# Reading a minibinder interface on a nucleotidyl transferase domain

The target is a polymerase nucleotidyl transferase domain-containing protein, modeled with this sequence: MIDLPQEQLETVRRILSGHVHGAEIRVFGSRVQGNAKPWSDLDLVIIGNKKLELGALGDLREAFEESDLPIRIDVLDWHSISSEFRKVIQARFELL

The starting design is a 69-residue minibinder: SFEELLVELFLARLSEVPGVSRDEREEFEEKLRQRLLVVKGDEAAQIEAGRLVFARFVRGFRERQRAAQ

Predicted structure:
């Protein structure tokens, strides 16, 4: 279960659907670990077939920053993170 | 280790920011350690990641302080 109000999750899904297609989205970090604070980020990783174009990830991050979401959305590309961090995410995540 | 030196550095810098609670320091440290792990094996990227985590955290902290007043 993702510790975030449903309206905010719907906004996150809407923005993602406008920028990313055919990829799995995983939530990790405090909002799936049961220790989130009201100000905590929502941490996402995008798992596509290959690394996203640099401009595409930047556009997505900008869309989140321009939204009315009251928290920061942190987005990583699975293909750009270390194998060690992939193991951390694999140990505990929720599908978005 | 290099990661532990960076953690010590940024926690010391955070201690200079007035009003940061223990919960906020703990959340900062957790986020910092995660982001250093994201780019493990690349010291230059780790330095930049630490700087970005710190700047972002302080900005968010100050925004919350202003909203609470």
């Amino acid at each position: 279960m993702i510790d975030l109000p449903q309206e905010q999750l719907e906004t996150v899904r809407r923005i993602l659907s406008g920028h990313v297609h055919g990829a799995e989205i995983r939530v990790f970090g405090s909002r799936v670990q049961g220790n989130a604070k009201p100000w905590s980020d929502l941490d996402l990783v995008i798992i596509g077939n290959k690394k996203l174009e640099l401009g595409a990830l930047g556009d997505l991050r900008e869309a989140f920053e321009e939204s009315d979401l009251p928290i920061r959305i942190d987005v990583l590309d699975w293909h750009s993170i270390s194998s060690e961090f992939r193991k951390v995410i694999q140990a505990r995540f929720e599908l978005l | 280790s290099f990661e532990e030196l960076l953690v010590e550095l940024f926690l010391a810098r955070l201690s200079e920011v007035p009003g940061v609670s223990r919960d906020e320091r703990e959340e900062f440290e957790e986020k910092l350690r995660q982001r250093l792990l994201v780019v493990k094996g690349d010291e230059a990227a780790q330095i930049e990641a630490g700087r970005l985590v710190f700047a972002r955290f302080v900005r968010g902290f100050r925004e919350r302080q202003r909203a609470a007043q």

The site offers several kinds of surface. Target K37, W39 and S40 lie in a loop, D41, D43 and D74 form an acidic cluster with R72 nearby, and L76, I81 and F85 make a nonpolar patch beside S82 and E84. The binder lays its second helix across these surfaces, while its third helix reaches target R72 and W39.

Every complex here is a computed model, and every binding outcome is a prediction from those models, not a measurement.

## Round 1: Q34->M

Should we worry that Q34->M might wreck binding?

Result: Yes, binding is predicted to worsen. Binder Q34, in the second helix, rests against target F85. Methionine keeps that contact and adds target F28, but binder R35 stops packing against target D74. The extra nonpolar contact may not repay the disturbance next door. The starting design remains the running best.

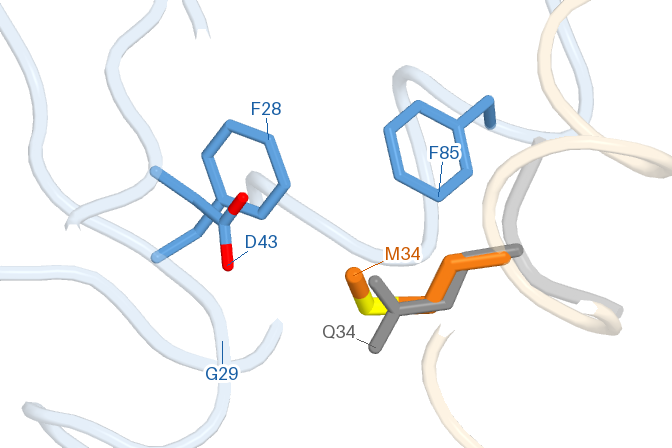
Q34->M near target F28, D43 and F85, with the old side chain in gray, the new one in orange and target residues in blue. Here and below, any dashes link polar atoms that lie close in one sampled model; the description keeps to bonds found in a majority of the models.

## Round 2: R56->N

Is R56->N a good idea or a bad idea for binding?

Result: A bad idea here, as predicted binding drops. Binder R56, in the third helix, lies against target R72 despite their shared positive charge. Asparagine keeps the contact without the repulsion, but elsewhere binder E27 loses its hydrogen bond to target W39. That loss may explain the cost in this background, and the mutation is dropped.

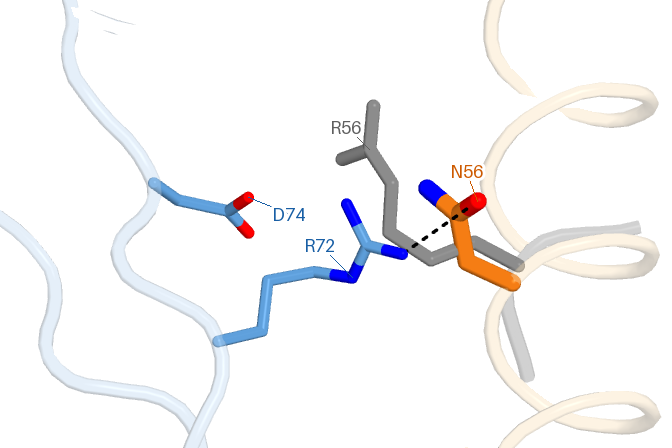
R56->N beside target R72 and D74.

## Round 3: E27->Y

Would E27->Y hurt how this binder sticks to the target?

Result: No, it is actually predicted to help. Binder E27, in the second helix, hydrogen-bonds to target W39 and S40. Tyrosine packs against both and forms hydrogen bonds with target D41, including its backbone. A ring tipped with a hydroxyl plausibly suits a place where an aromatic loop meets an acidic cluster. This design becomes the running best, and Y27 carries forward.

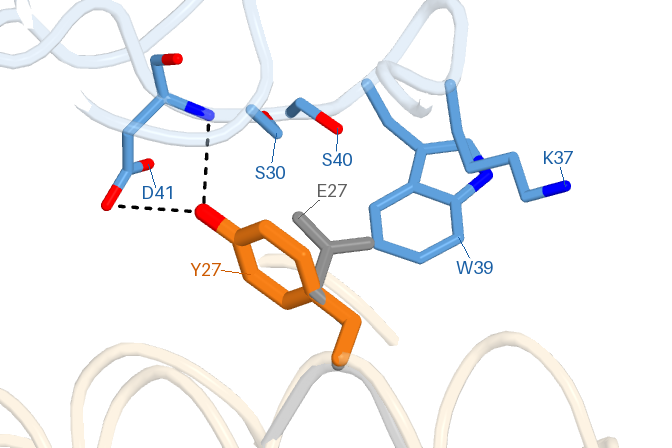
E27->Y among target K37, W39, S40 and D41.

## Round 4: Q34->E

Is there reason to fear that Q34->E spoils binding?

Result: No, the prediction leaves binding about where it is. Glutamate has nearly the shape of glutamine and preserves the contact with target F85. It also brings a negative charge close to target D43, apparently at little net cost. With no clear gain, the running best keeps Q34.

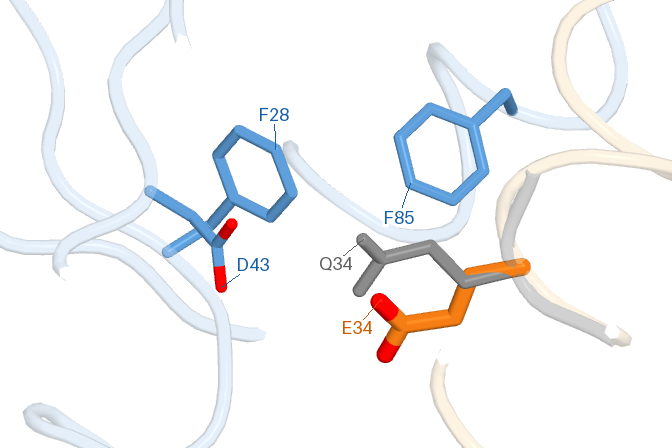
Q34->E with target F28, D43 and F85.

## Round 5: Q34->R

What about Q34->R: good or bad for binding?

Result: Bad, since modeled binding weakens. Arginine still touches target F85, as glutamine does, and adds a salt bridge to target D43, so the contacts alone do not explain the drop. Taken together, the variants at binder position 34 suggest that a glutamine-like shape matters more than charge. Q34 stays.

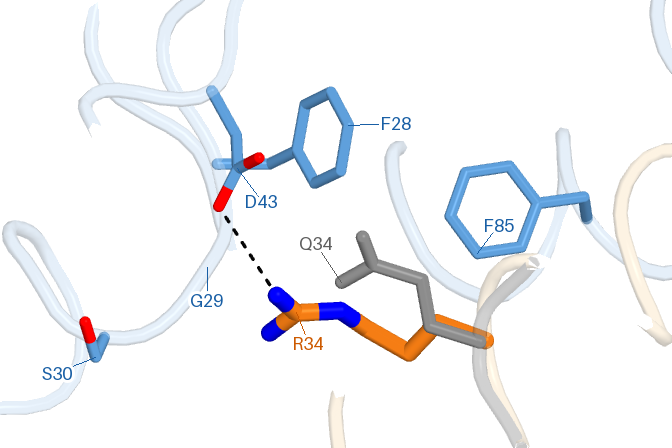
Q34->R near target F28, D43 and F85.

## Round 6: Y27->F/K31->Q/R35->Y/R56->M

Would Y27->F/K31->Q/R35->Y/R56->M loosen the binder's hold?

Result: Yes, it is predicted to hurt badly. In the running best, binder Y27 hydrogen-bonds to target D41, binder K31 forms salt bridges with target D41, D43 and D74, and binder R35 and R56 both pair with target D74.

The mutant cannot be placed reliably on the target, so we have no new contacts to read. Removing the hydroxyl and these positive charges probably leaves the acidic cluster short of partners, though no single mutation can be blamed. None is kept.

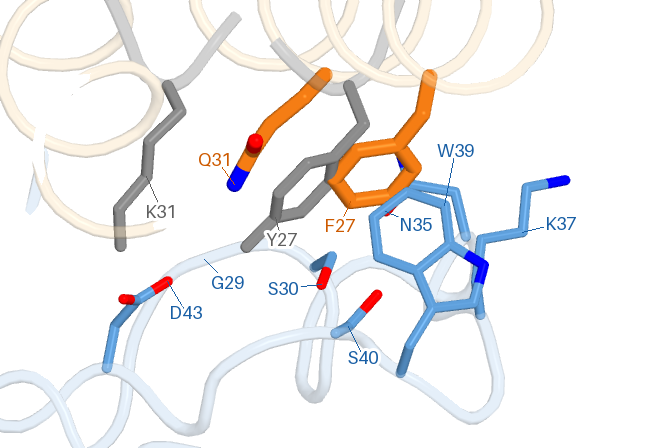
Y27->F/K31->Q near target K37, W39, S40 and D43.

## Round 7: V53->A

Should V53->A make us nervous about binding?

Result: No, computed binding is essentially unchanged. Binder position 53 is in the third helix, and neither valine nor the smaller alanine makes a lasting contact with the target, which fits a neutral outcome. The running best retains V53.

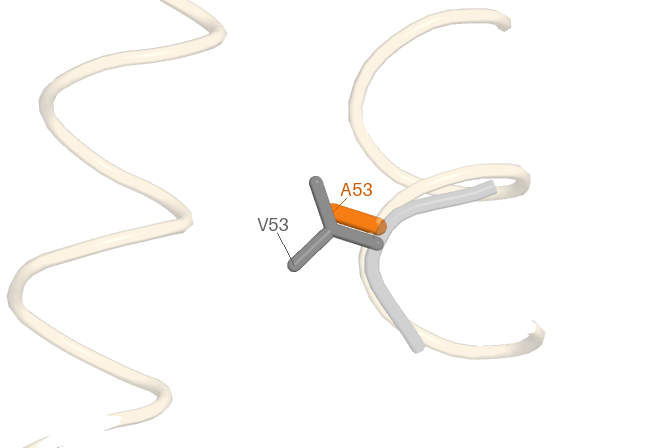
V53->A on the binder, with no target residue near enough to be drawn.

## Round 8: Y27->F

Y27->F on its own: good idea or bad idea?

Result: Bad idea, with a steep fall in predicted binding. Phenylalanine still lies against target W39 and S40, but without the hydroxyl it cannot hydrogen-bond to target D41. Binder D23 also loses its packing against target K37. Because the side chains differ only by that hydroxyl, we can infer that much of tyrosine's value lies in its polar tip. Y27 stays.

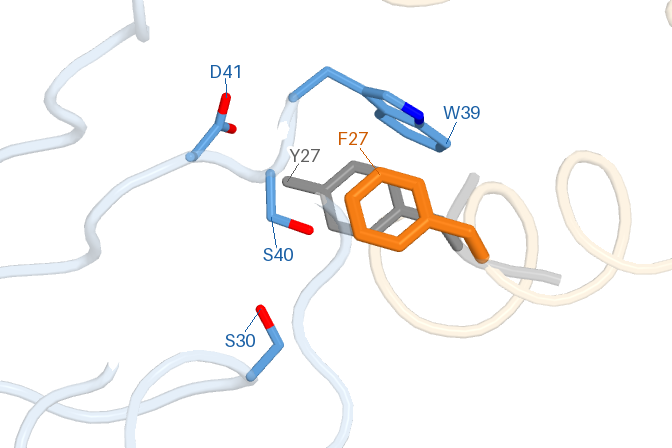
Y27->F beside target W39, S40 and D41.

## Round 9: E24->K

Does E24->K harm the binder's grip on the target?

Result: Yes, the predicted harm is large. Binder E24, early in the second helix, leans on target W39, and lysine does too, so the contacts leave the loss unexplained. Reversing the charge near a loop that carries target K37 could be unfavorable, but that is conjecture. The running best keeps E24.

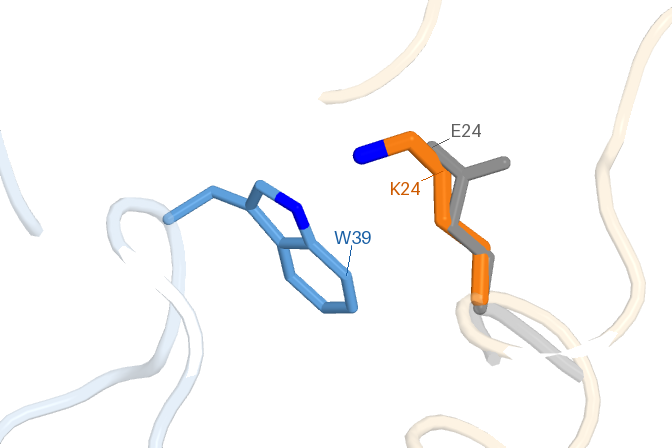
E24->K next to target W39.

## Round 10: E24->Y/L37->I/R56->Q/R59->A

Should we be concerned that E24->Y/L37->I/R56->Q/R59->A might ruin binding?

Result: Yes, binding is expected to be far worse. Binder Y24 still meets target W39, and binder I37 keeps leucine's contacts with target S82, E84 and F85. The mutations at binder positions 56 and 59 remove positive charges near target R72, but Q56 gives up the salt bridge to target D74.

Binder Y27 also loses part of its hydrogen bonding to target D41. That may matter, given round 8, but we cannot separate the effects. The set is discarded.

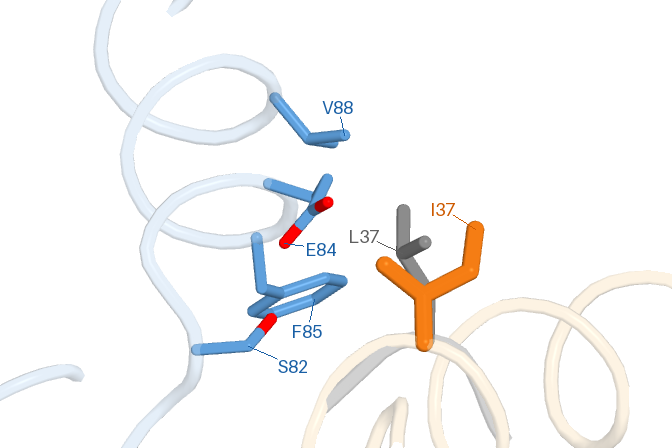
L37->I among target S82, E84, F85 and V88.

## Round 11: L37->N

Is L37->N a good move or a bad one for binding?

Result: A bad one, as modeled affinity falls sharply. Binder L37, late in the second helix, has a backbone hydrogen bond with target S82 and sits against target E84 and F85. Asparagine keeps the same partners, so the likely difference is the quality of the contact: a small polar amide covers an aromatic surface less well than leucine. L37 stays.

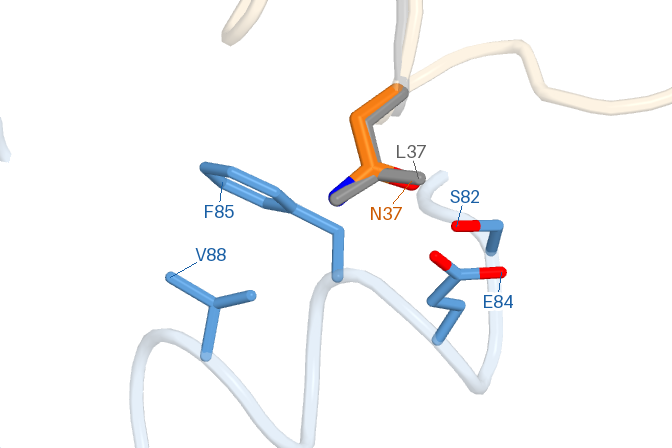
L37->N facing target S82, E84, F85 and V88.

## Round 12: F10->Y/Y27->D/K40->A/R56->N

Would F10->Y/Y27->D/K40->A/R56->N hurt attachment to the target?

Result: Yes, and severely, by the prediction. Binder D27 only grazes target W39 and S40 and lacks tyrosine's hydrogen bonds to target D41. In a binder loop, K40 rests on target E84, whereas alanine just brushes that residue and target S82. Binder N56 still touches target R72 but has no salt bridge to target D74.

Binder position 10, in the first helix, makes no steady contact either way, while binder D23 gains packing against target W39. Losing tyrosine is a plausible cause, though not an isolated one. Nothing carries forward.

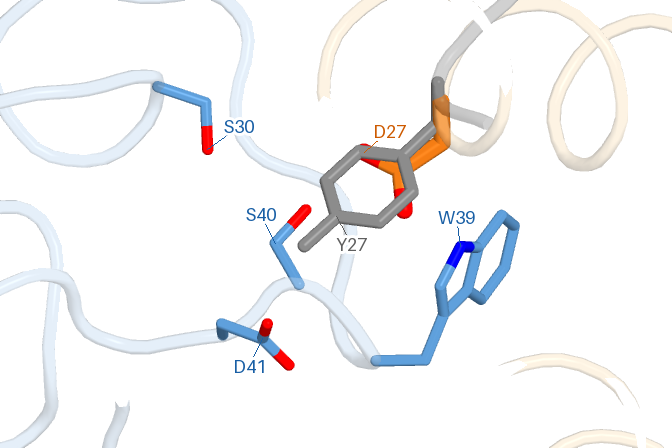
Y27->D near target W39, S40 and D41.

## Round 13: Y27->D/Q34->M/K40->A/R51->Q

Ought we to worry about binding with Y27->D/Q34->M/K40->A/R51->Q?

Result: Yes, it is predicted to worsen greatly. This time binder D27 hydrogen-bonds to target W39 and S40, but the ring packing and the bonds to target D41 are gone. Binder M34 reaches target F28 as well as F85, binder A40 hardly meets target E84, and binder position 51 stays out of steady contact.

A new hydrogen bond joins binder E30 to target N35. The gains apparently fail to replace what is removed, and the running best stands.

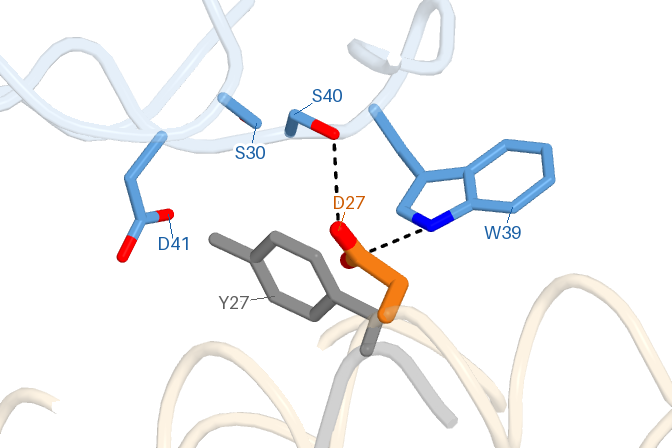
Y27->D with target S30, W39, S40 and D41.

## Round 14: Y27->D/Q34->M/K40->A/R56->N

Take Y27->D/Q34->M/K40->A/R56->N: good idea or bad?

Result: Bad, with a large drop in computed binding. Binder D27, M34 and A40 behave as in round 13, and binder E30 again bonds to target N35. Binder N56 keeps contact with target R72 but forfeits arginine's pairing with target D74. Rounds 12 to 14 all share Y27->D/K40->A, so suspicion falls on that pair, without telling us how the cost divides. The running best is unchanged.

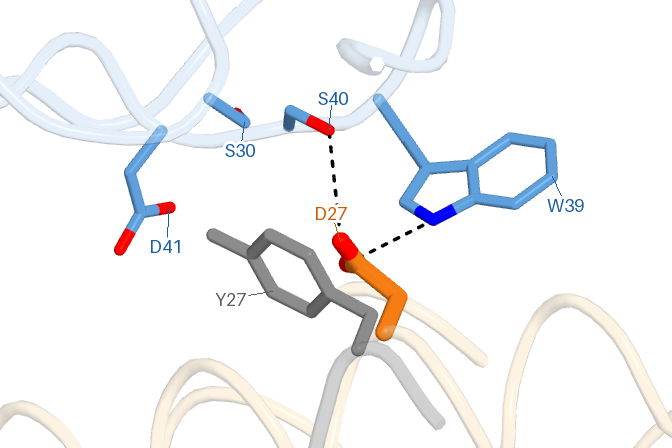
Y27->D alongside target W39, S40 and D41.

## Round 15: R35->V

Would R35->V weaken how the binder sticks?

Result: Yes, it is predicted to weaken it a great deal. Binder R35 extends from the second helix to form a salt bridge with target D74. Valine is short and nonpolar and makes no lasting contact with the target. The natural inference is that this position needs a polar group able to reach that aspartate. Valine is not adopted.

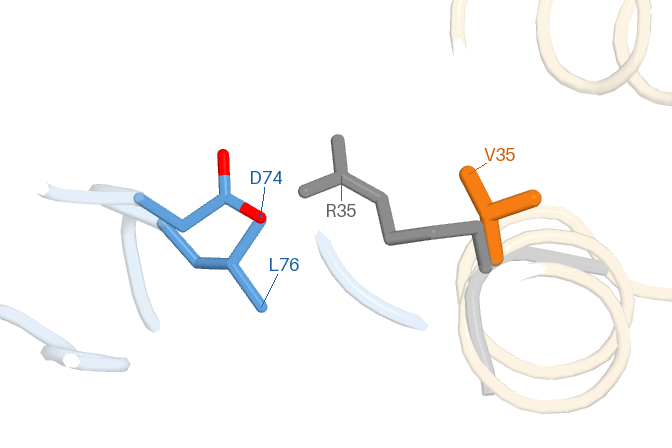
R35->V near target D74 and L76.

## Round 16: E24->D/K31->I/R35->K/R64->Q

Should we fear for binding with E24->D/K31->I/R35->K/R64->Q?

Result: Yes, modeled binding is far worse. Binder I31 loses lysine's salt bridges to target D41, D43 and D74 and merely skims target S30, while binder K35 takes over that acidic cluster. Binder D24 trades packing against target W39 for a salt bridge with target K37. Binder Q64 touches target W39, as arginine does.

The whole binder shifts, and its Y27 picks up target N35 and K37 while losing the bond to the backbone of target D41. Supplying the lysine from another helical turn may pull the interface out of register, although no mutation is tested alone. The set is dropped.

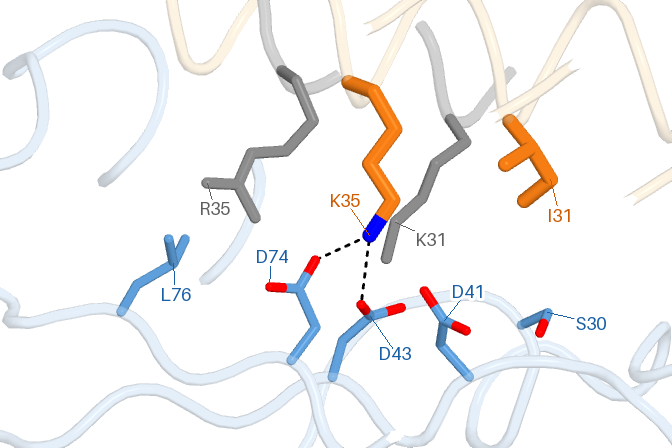
K31->I/R35->K around target S30, D41, D43 and D74.

## Round 17: R35->H/E48->V/R56->N/R59->K

Is R35->H/E48->V/R56->N/R59->K a good idea or a bad idea for binding?

Result: A good idea, as predicted affinity rises. Binder H35 replaces the salt bridge to target D74 with a hydrogen bond, preserving a polar link that valine cannot make. Binder N56 gives up its own bridge to that aspartate but lies against target R72 without repelling it. Binder K59 no longer sits close to target R72, though binder K31 now does, and binder position 48 has no steady contact before or after.

Less positive charge from the third helix near target R72 may help. Yet R56->N alone is unfavorable in the starting design, so context seems to matter and the credit belongs to the set. All four mutations enter the running best.

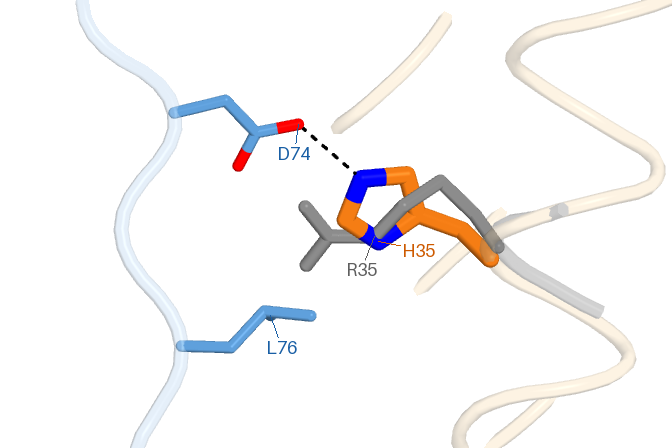
R35->H beside target D74 and L76.

## Round 18: G60->D

Would G60->D hurt the binder's hold on the target?

Result: No, it is expected to help. Binder G60, in the third helix, makes no steady contact with the target. Aspartate forms a salt bridge with target R72, which seems to outweigh its closeness to the negative target D41. Binder K59 now approaches target R72, and binder K31 no longer does. Replacing glycine may also steady the helix. D60 joins the running best.

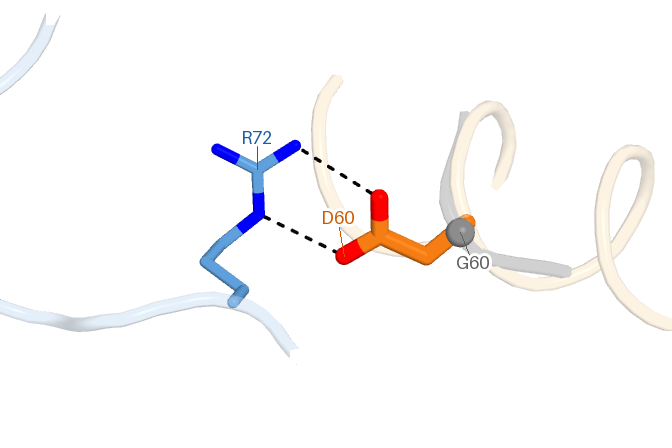
G60->D next to target R72.

## Round 19: Q34->E/H35->R/N56->E/R64->A

Should we worry that Q34->E/H35->R/N56->E/R64->A might undo binding?

Result: Yes, the prediction is much worse. Binder R35 regains its salt bridge to target D74, and binder E56 forms one with target R72. However, binder E56 also sits near target D74, and binder E34, still touching target F85, sits near target D43. Binder A64 loses arginine's contact with target W39.

Q34->E alone is neutral in round 4, so accumulated negative charge near the acidic cluster, or the lost tryptophan contact, could be responsible. The running best stands.

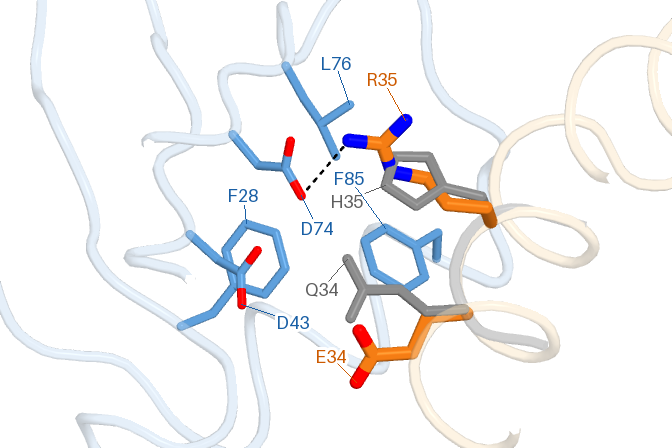
Q34->E/H35->R near target F28, D43, D74, L76 and F85.

## What this target wants from a binder

The best design overall carries E27->Y/R35->H/E48->V/R56->N/R59->K/G60->D and reads: SFEELLVELFLARLSEVPGVSRDEREYFEEKLRQHLLVVKGDEAAQIVAGRLVFANFVKDFRERQRAAQ

It is predicted to bind far better than the starting design, and its interface is modeled with confidence. That model also shows salt bridges from binder D23 to target K37 and from binder K59 to target E65.

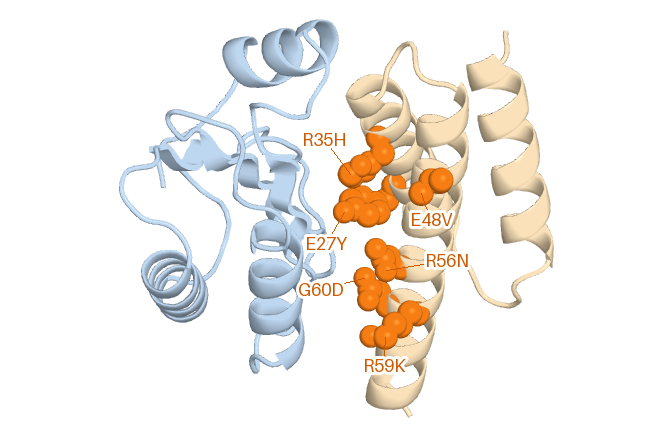
The whole final complex, with the target in pale blue, the binder in pale orange and side chains that differ from the start as orange spheres.

Along the binder's second helix, the predictions favor tyrosine at position 27, with its ring against target W39 and S40 and its hydroxyl at target D41. They favor glutamate at binder position 24, a glutamine-like shape at 34, a polar side chain at 35 that reaches target D74, and nonpolar leucine at 37 against target F85. Binder K31 engages the acidic cluster, and in the following loop binder K40 meets target E84, though neither is mutated alone. Binder V38 covers the nonpolar patch and is never varied.

On the third helix, the predictions favor aspartate at binder position 60 to pair with target R72, in a design that also has neutral N56 beside that arginine and keeps R64 against target W39.

They argue against removing the hydroxyl at binder position 27, placing lysine at 24, using methionine or arginine at 34, cutting 35 back to valine, or putting asparagine at 37. An added salt bridge is no guarantee of better predicted binding: the favored designs gain their contacts while keeping hold of the target's loop, acidic cluster and nonpolar patch together.